An arginine stands where a strand gives way to a loop in our target, the preprotein translocase subunit SecA from Bacillales. With a leucine on one side and an aspartate on the other, it confronts an antibody Fv with hydrophobic surface and both kinds of charge.

Target sequence: MFAVHFMEKNMVILTQVLRDIPSIDDDLKIKGRKGKVINVQETEENGIQVQVEFEKVVDKSKTSVKDLGKKKRK

Starting Fv: VH: EVQLVQSGAEVKKPGASVKVSCKASGYFFTHDAIHWVRQAPGQGLEWIGGIMPMYEMEFYRRKFQGRVTMTADTSTSTVYMELSSLRSEDTAVYYCARVNEINYEKQYWGQGTLVTVSS VL: DVQVTQSPSSLSASVGDRVTITCRSSESRQLSKGKNHLSWYLHKPGKAPQLLIYEASNRKSGVPDRFSGSGSGTDFTLTISSLQPEDFATYYCQQYSLTRRTFGQGTKVEIK

In silico complex, binder last:
């Protein structure tokens, strides 16, 4: 088991207890935000820091975020 | 007992979208993932992506990036996979699988959903 | 992307035969804490895939003892010690991680 800390820059945005860790260059989406794993670092016993670089959003000042899953229906 | 029930078969035209549902029995746990796997006629199994509903995390195979979206409704224990810009090569049986990401032997599979894309 | 390649792509065998299927990964599957993230599935037409082996050598509960997995790093083997009538199917190895999964192309085991 690992305590996996998903980070944006110097801020932890999500912590999970996982059996496995992501790889560098993996694409993932966390709480609606699309990102890429750019670094994975072991910190302390069973602690893993995963650095994620997120895509810029068009309107980040609101609670609304572009819903990529709704671009096309039918 | 059946753990996962998928929506019924679909027939679509090229360029359309399809949305397949996968309803699980019981609530999702934090380490539950729903993975989607397809098999086209005469082909092997192909992983599409996965979603961890309680962590609000999703992973997509790069081949499908931009065409696939996975969503979850945790109140109904249902996951959806939507595949857009359909092509004839997307004709396949689509399976969902509930996988416990900290105890990998605990897996449950849906019955499969045939999606046919034809002109 | 981690690629996995199975050998052979198909084989013919009789009930009672020993069957060996190999799987080679483009990258080591021996991840953190020495665990090999490689599984084996059985798949029959019209049915969902069935997990046989996870972590290279761990048999899923309820899977018969005739199925065994071995190997580490990049080279893995599924062995059926005495083939039974219900074992005629297509077998897949799969590498897995949190964010990626890749199936081999499959090995069809047919009755001789």
């Amino acid at each position: 088991m690992f305590a996996v800390h998903f980070m944006e820059k110097n801020m932890v945005i999500l912590t999970q207890v996982l059996r496995d860790i992501p790889s560098i260059d993996d694409d993932l989406k966390i709480k609606g935000r699309k990102g890429k794993v750019i670094n994975v670092q072991e910190t302390e016993e069973n602690g893993i820091q995963v650095q994620v670089e997120f895509e810029k959003v068009v309107d980040k000042s609101k609670t609304s975020v572009k819903d990529l899953g709704k671009k096309k229906r039918k | 007992e059946v753990q996962l029930v998928q929506s019924g078969a679909e027939v679509k035209k090229p360029g359309a979208s399809v949305k397949v549902s996968c309803k699980a029995s019981g609530y999702f746990f934090t380490h539950d993932a729903i993975h989607w796997v397809r098999q086209a006629p005469g082909q092997g199994l192909e992983w599409i992506g996965g979603i961890m509903p309680m962590y609000e995390m999703e992973f997509y195979r790069r081949k499908f990036q931009g065409r696939v979206t996975m969503t979850a409704d945790t109140s109904t224990s249902t996951v959806y996979m939507e595949l857009s810009s359909l092509r004839s090569e997307d004709t396949a049986v689509y399976y969902c699988a509930r996988v416990n990401e900290i105890n990998y032997e605990k897996q449950y599979w849906g019955q499969g959903t045939l999606v046919t894309v034809s002109s | 992307d981690v690629q996995v390649t199975q050998s052979p792509s198909s084989l013919s065998a009789s009930v009672g035969d020993r069957v060996t299927i190999t799987c080679r990964s483009s990258e080591s599957r021996q991840l953190s804490k020495g665990k090999n993230h490689l599984s084996w599935y059985l798949h029959k037409p019209g049915k969902a895939p069935q997990l046989l082996i996870y972590e290279a050598s761990n048999r899923k509960s309820g899977v018969p003892d005739r199925f065994s997995g071995s190997g580490s790093g990049t080279d893995f083997t599924l062995t059926i010690s005495s083939l039974q009538p219900e074992d005629f199917a297509t077998y897949y190895c799969q590498q897995y991680s949190l964010t990626r999964r890749t199936f081999g192309q499959g090995t069809k085991v047919e009755i001789k």

Antibody residues are marked VH or VL and numbered sequentially along each chain; unmarked residues, such as this Arg19, are the target's. Every structure and every change in binding described here is computed, not measured.

The first trial, VH Tyr55→Asn/Met57→His, decreases predicted affinity. Both CDR-H2 side chains become more polar, but neither this variant nor the starting Fv can be placed reliably on the target, so contacts offer no explanation. The starting design stays.

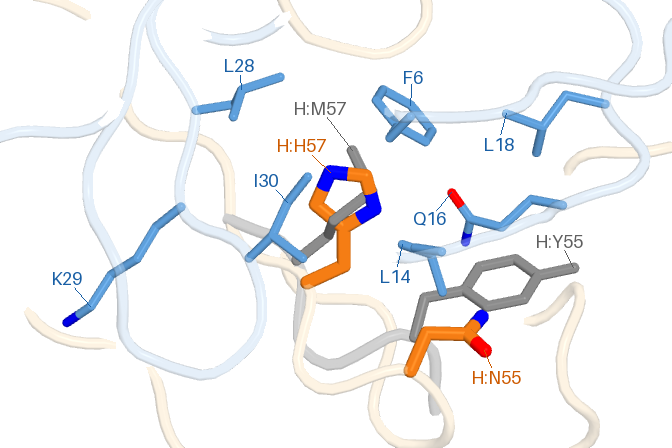
VH Tyr55→Asn/Met57→His near Phe6, Leu14, Gln16 and Ile30, with old side chains gray, new ones orange and target residues blue. Here and below, any dashes link polar atoms that lie close in one sampled model; the text goes by what most predictions agree on, which may be fewer bonds.

The second trial, VH Glu101→Thr/Tyr104→Pro, increases predicted affinity greatly, and a well-defined complex emerges. In CDR-H3, VH Thr101 forms a main-chain hydrogen bond with the backbone of Arg19, while VH Pro104 rests against the same residue. Threonine suits an extended backbone and proline restricts motion, so together they may shape the loop for pairing. Both are carried forward.

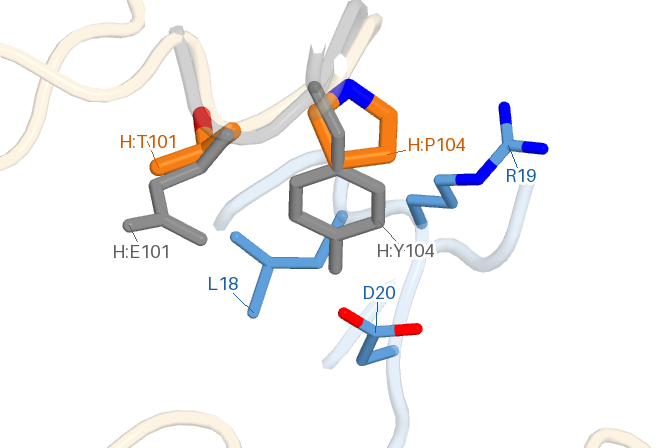
VH Glu101→Thr/Tyr104→Pro beside Leu18, Arg19 and Asp20.

With VH Glu56→Asn/Phe59→Ser, predicted affinity decreases sharply. In the best design so far, VH Glu56 lies against Lys31 and pairs with its backbone, while VH Phe59 grazes Asp27 and Leu28. The variant has no dependable binding position, perhaps because the pair unsettles CDR-H2.

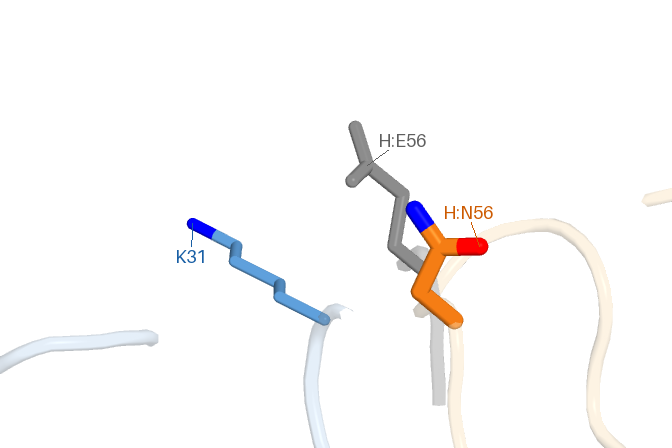
VH Glu56→Asn beside Lys31.

In CDR-L1, VL Leu31→Asn/Lys35→Asp decreases predicted affinity. VL Lys35, though near the positive charge of Arg19, hydrogen-bonds to its backbone and forms a salt bridge with Asp20; aspartate makes no lasting contact. VL residue 31 merely exchanges a glancing touch on Ser23 for one on Phe2. The lost lysine contacts are a plausible cause, although the trial does not separate the mutations.

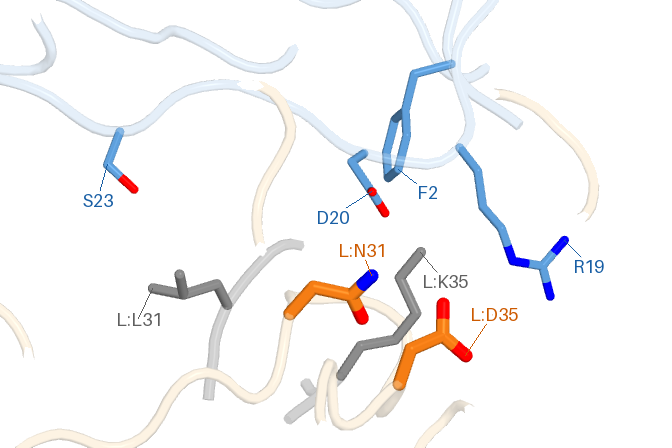
VL Leu31→Asn/Lys35→Asp with Phe2, Arg19, Asp20 and Ser23.

Next, VL Leu98→Phe/Arg100→Gln in CDR-L3 increases predicted affinity. VL Phe98 keeps the leucine's contacts with Leu18 and Pro22 and also reaches Phe6, whereas VL Gln100 gives up the arginine's contact with Asp26. Elsewhere, VH Phe59 settles against Leu28, VL Lys33 meets Ile21, and VH Arg62 no longer sits near the like charge of Lys36. Fuller coverage of hydrophobic surface may explain the gain, and both mutations are kept.

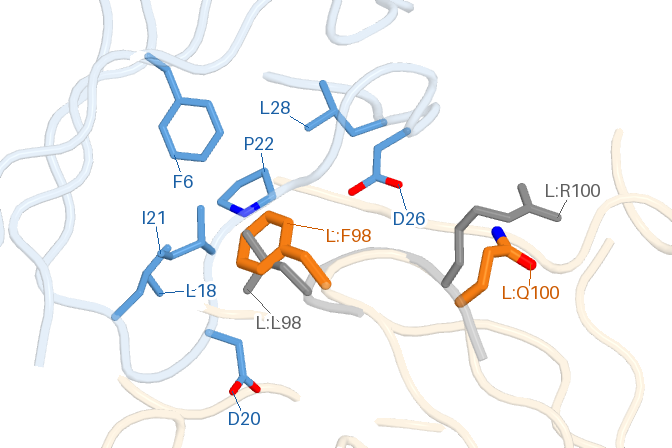
VL Leu98→Phe/Arg100→Gln with Phe6, Leu18, Pro22 and Asp26.

VH Glu58→Trp/Ile102→Tyr brings a large decrease in predicted affinity. The tryptophan preserves backbone pairing with Lys29 and adds contact with Lys31; the tyrosine retains the isoleucine's contacts with Met1, Val17 and Arg19. At Leu14, VH Met57 replaces VH Tyr55. These contacts do not explain the loss.

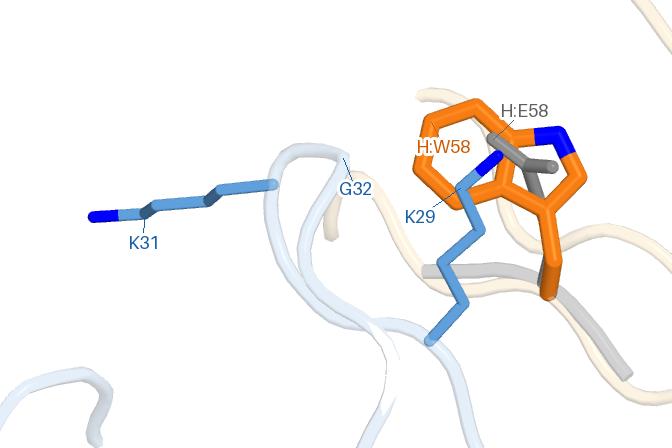
VH Glu58→Trp beside Lys29, Lys31 and Gly32.

The single mutation VL Phe98→Tyr decreases predicted affinity steeply. The ring still meets Phe6, Leu18 and Pro22, and the residue gains a hydrogen bond to Gln16. Since only a hydroxyl has been added, a reasonable inference is that taking this polar group out of water and into a hydrophobic patch costs more than the bond repays.

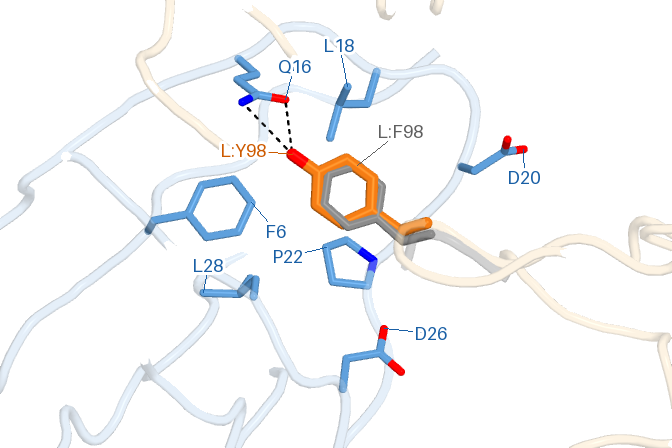
VL Phe98→Tyr among Phe6, Gln16, Leu18 and Pro22.

With VL His37→Tyr, predicted affinity increases. Either ring lies against Asp20, so the differences in contact arise elsewhere. VH Met57 gains Leu14, and VH Arg62 bonds to the backbone of Asp25, though it again approaches Lys36. Meanwhile, VL Ser32 and VL Lys33 lose contacts with Ile21, and the latter also leaves Phe2. The larger ring may subtly reseat the Fv. This becomes the best design so far.

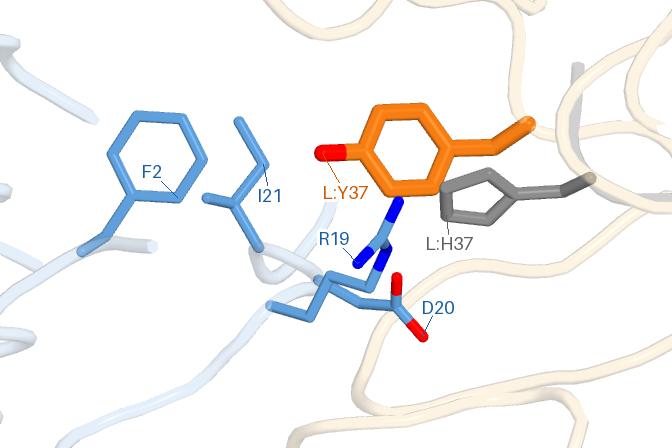
VL His37→Tyr with Phe2, Arg19, Asp20 and Ile21.

The trial of VH Ile102→Leu/VL Ser97→Gln gives a large decrease in predicted affinity. The leucine keeps Met1 and Val17 and bonds to Arg19 through its backbone, but loses Leu18. The glutamine bonds to Ser23, giving up the serine's packing against Pro22 and Ser23 and its hydrogen bond to Asp26. VH Thr101 also loses its pairing with Arg19, and CDR-H2 loses contacts with Leu14 and Leu28, suggesting a disturbance across the interface.

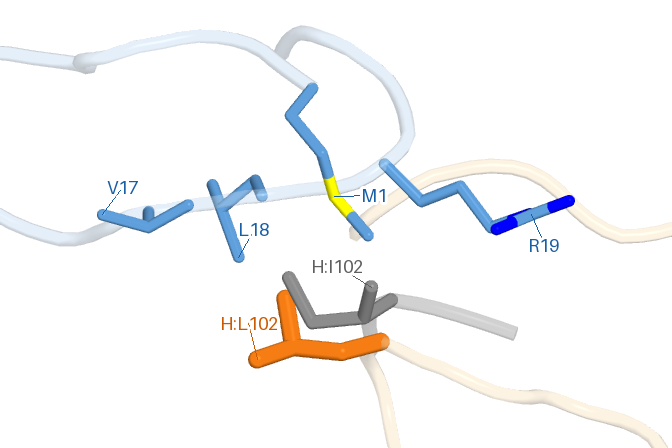
VH Ile102→Leu with Met1, Val17, Leu18 and Arg19.

VH Met57→Leu decreases predicted affinity. Methionine touches Phe6, Leu14 and Ile30, whereas leucine reaches only the last two. Both are hydrophobic, so the advantage probably lies in methionine's longer, more flexible chain.

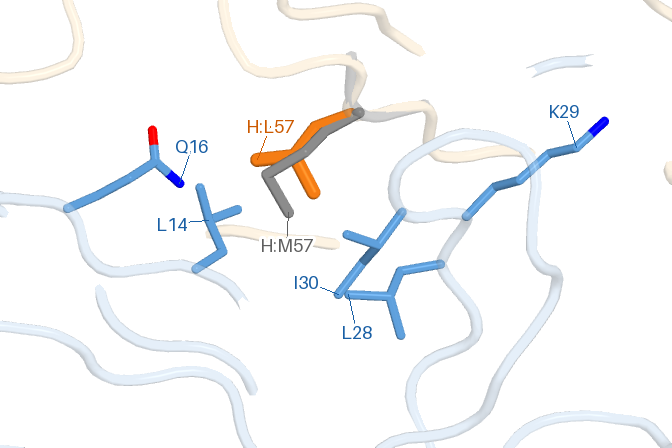
VH Met57→Leu near Leu14, Leu28 and Ile30, with the old binder superimposed on the new pose.

For VH Phe59→Leu/VL Lys33→Arg, predicted affinity decreases greatly. Beforehand, VH Phe59 rests on Leu28 and VL Lys33 only brushes Glu42; afterward, the Fv cannot be placed with confidence. Both exchanges preserve chemical class, so altered size or shape at either position may be responsible.

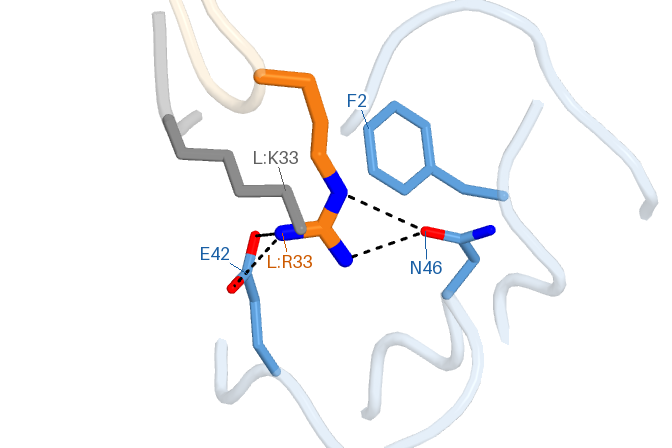
VL Lys33→Arg with Phe2, Glu42 and Asn46.

VL Tyr37→Arg/Thr99→Tyr sharply decreases predicted affinity. The arginine stays against Asp20 and adds a salt bridge. The new tyrosine keeps Leu28 and reaches Phe6, but forfeits the threonine's hydrogen bond and packing with Asp26. The pairing of VH Thr101 with Arg19 disappears too, as do CDR-H2 contacts with Leu14 and Leu28. These losses apparently outweigh the salt bridge.

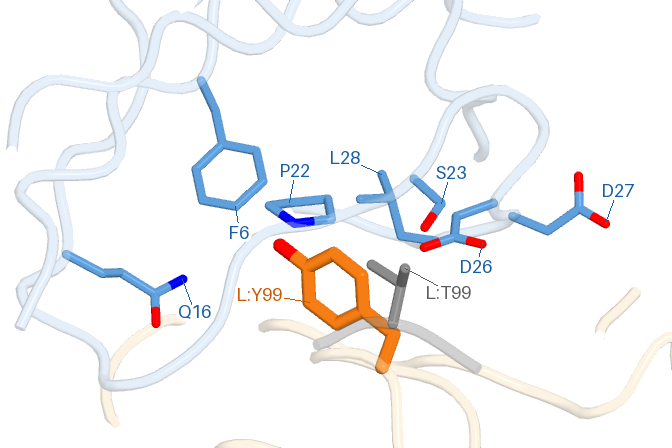
VL Thr99→Tyr near Phe6, Asp26 and Leu28.

In CDR-H2, VH Met52→Phe produces a large decrease in predicted affinity. Methionine scarcely reaches Gln16, while phenylalanine presses against Leu18. However, VH Met57 leaves Leu14, VH Phe59 leaves Leu28, and VH Arg62 loses its bond to Asp25. The rigid ring may act as a wedge, making its own contact at its neighbors' expense.

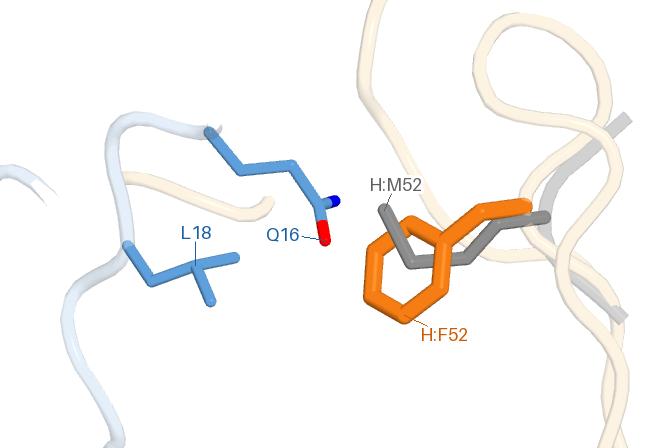
VH Met52→Phe beside Gln16 and Leu18.

The reversion VH Thr101→Glu decreases predicted affinity greatly. Threonine lies against Leu18 and pairs with the backbone of Arg19; with glutamate, no reliable complex is predicted. This isolates one mutation of the second trial: the threonine matters even with VH Pro104 present. A long, charged side chain presumably fits poorly beside Leu18.

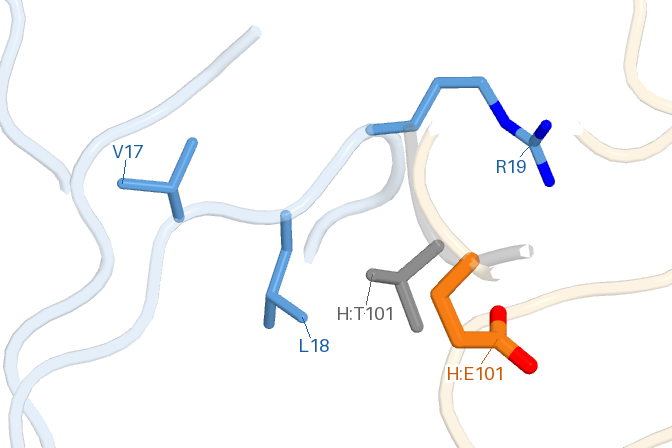
VH Thr101→Glu beside Val17, Leu18 and Arg19.

With VH Ile102→Val/VL Gln100→Ser, predicted affinity decreases steeply. Valine retains Met1 but loses Val17 and Leu18. VL Gln100, which in the best design so far touches Asp26 and bonds to the backbone of Asp27, gives way to a serine bonded to Asp26. VL packing against Pro22 and Ser23 also thins, so shortening both side chains probably leaves the interface underfilled.

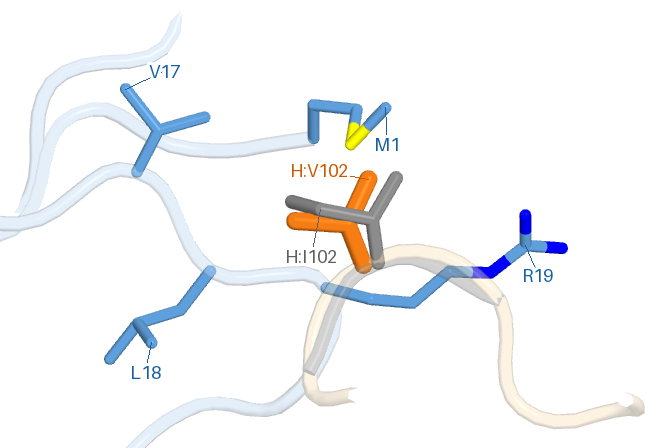
VH Ile102→Val with Met1, Val17, Leu18 and Arg19.

The best design overall combines VH Glu101→Thr/Tyr104→Pro with VL His37→Tyr/Leu98→Phe/Arg100→Gln. Its interface is modelled with confidence, and its predicted affinity is far above that of the start.

Final Fv: VH: EVQLVQSGAEVKKPGASVKVSCKASGYFFTHDAIHWVRQAPGQGLEWIGGIMPMYEMEFYRRKFQGRVTMTADTSTSTVYMELSSLRSEDTAVYYCARVNTINPEKQYWGQGTLVTVSS VL: DVQVTQSPSSLSASVGDRVTITCRSSESRQLSKGKNYLSWYLHKPGKAPQLLIYEASNRKSGVPDRFSGSGSGTDFTLTISSLQPEDFATYYCQQYSFTQRTFGQGTKVEIK

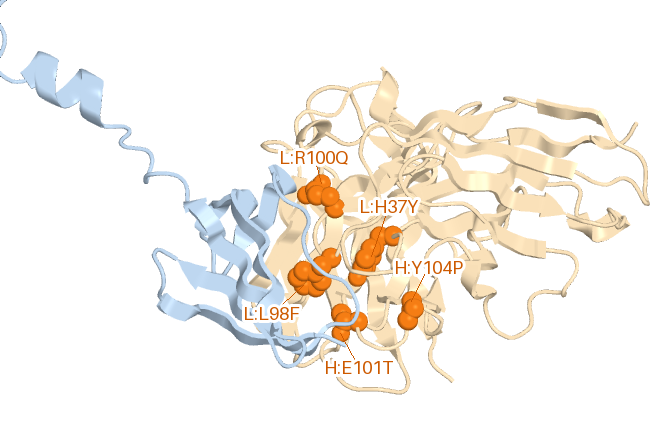
The final complex, with the target pale blue, the Fv pale orange and side chains that differ from the start as orange spheres.

Against this target, the predictions favor backbone pairing supported by closely fitted side chains. VH Glu56 and VH Glu58 pair with Lys31 and Lys29, VH Thr101 with Arg19, and VL Phe98 with Ile21. Single mutations support threonine over glutamate at VH 101, a flexible methionine reaching Phe6 at VH 57, a ring without a hydroxyl at VL 98, and tyrosine over histidine beside Asp20 at VL 37. Paired mutations suggest, less firmly, keeping VH Phe59, VH Ile102 and VH Pro104 for packing, a lysine at VL 35, and the small hydroxyl side chains of VL Ser97 and VL Thr99 for Asp26.

The predictions disfavor aromatic bulk at VH 52, or at VH 58 and VH 102 together. They also caution against adding a hydrogen bond or salt bridge when it brings polarity into the patch formed by Phe6, Leu18 and Pro22, or comes with the loss of existing backbone pairing.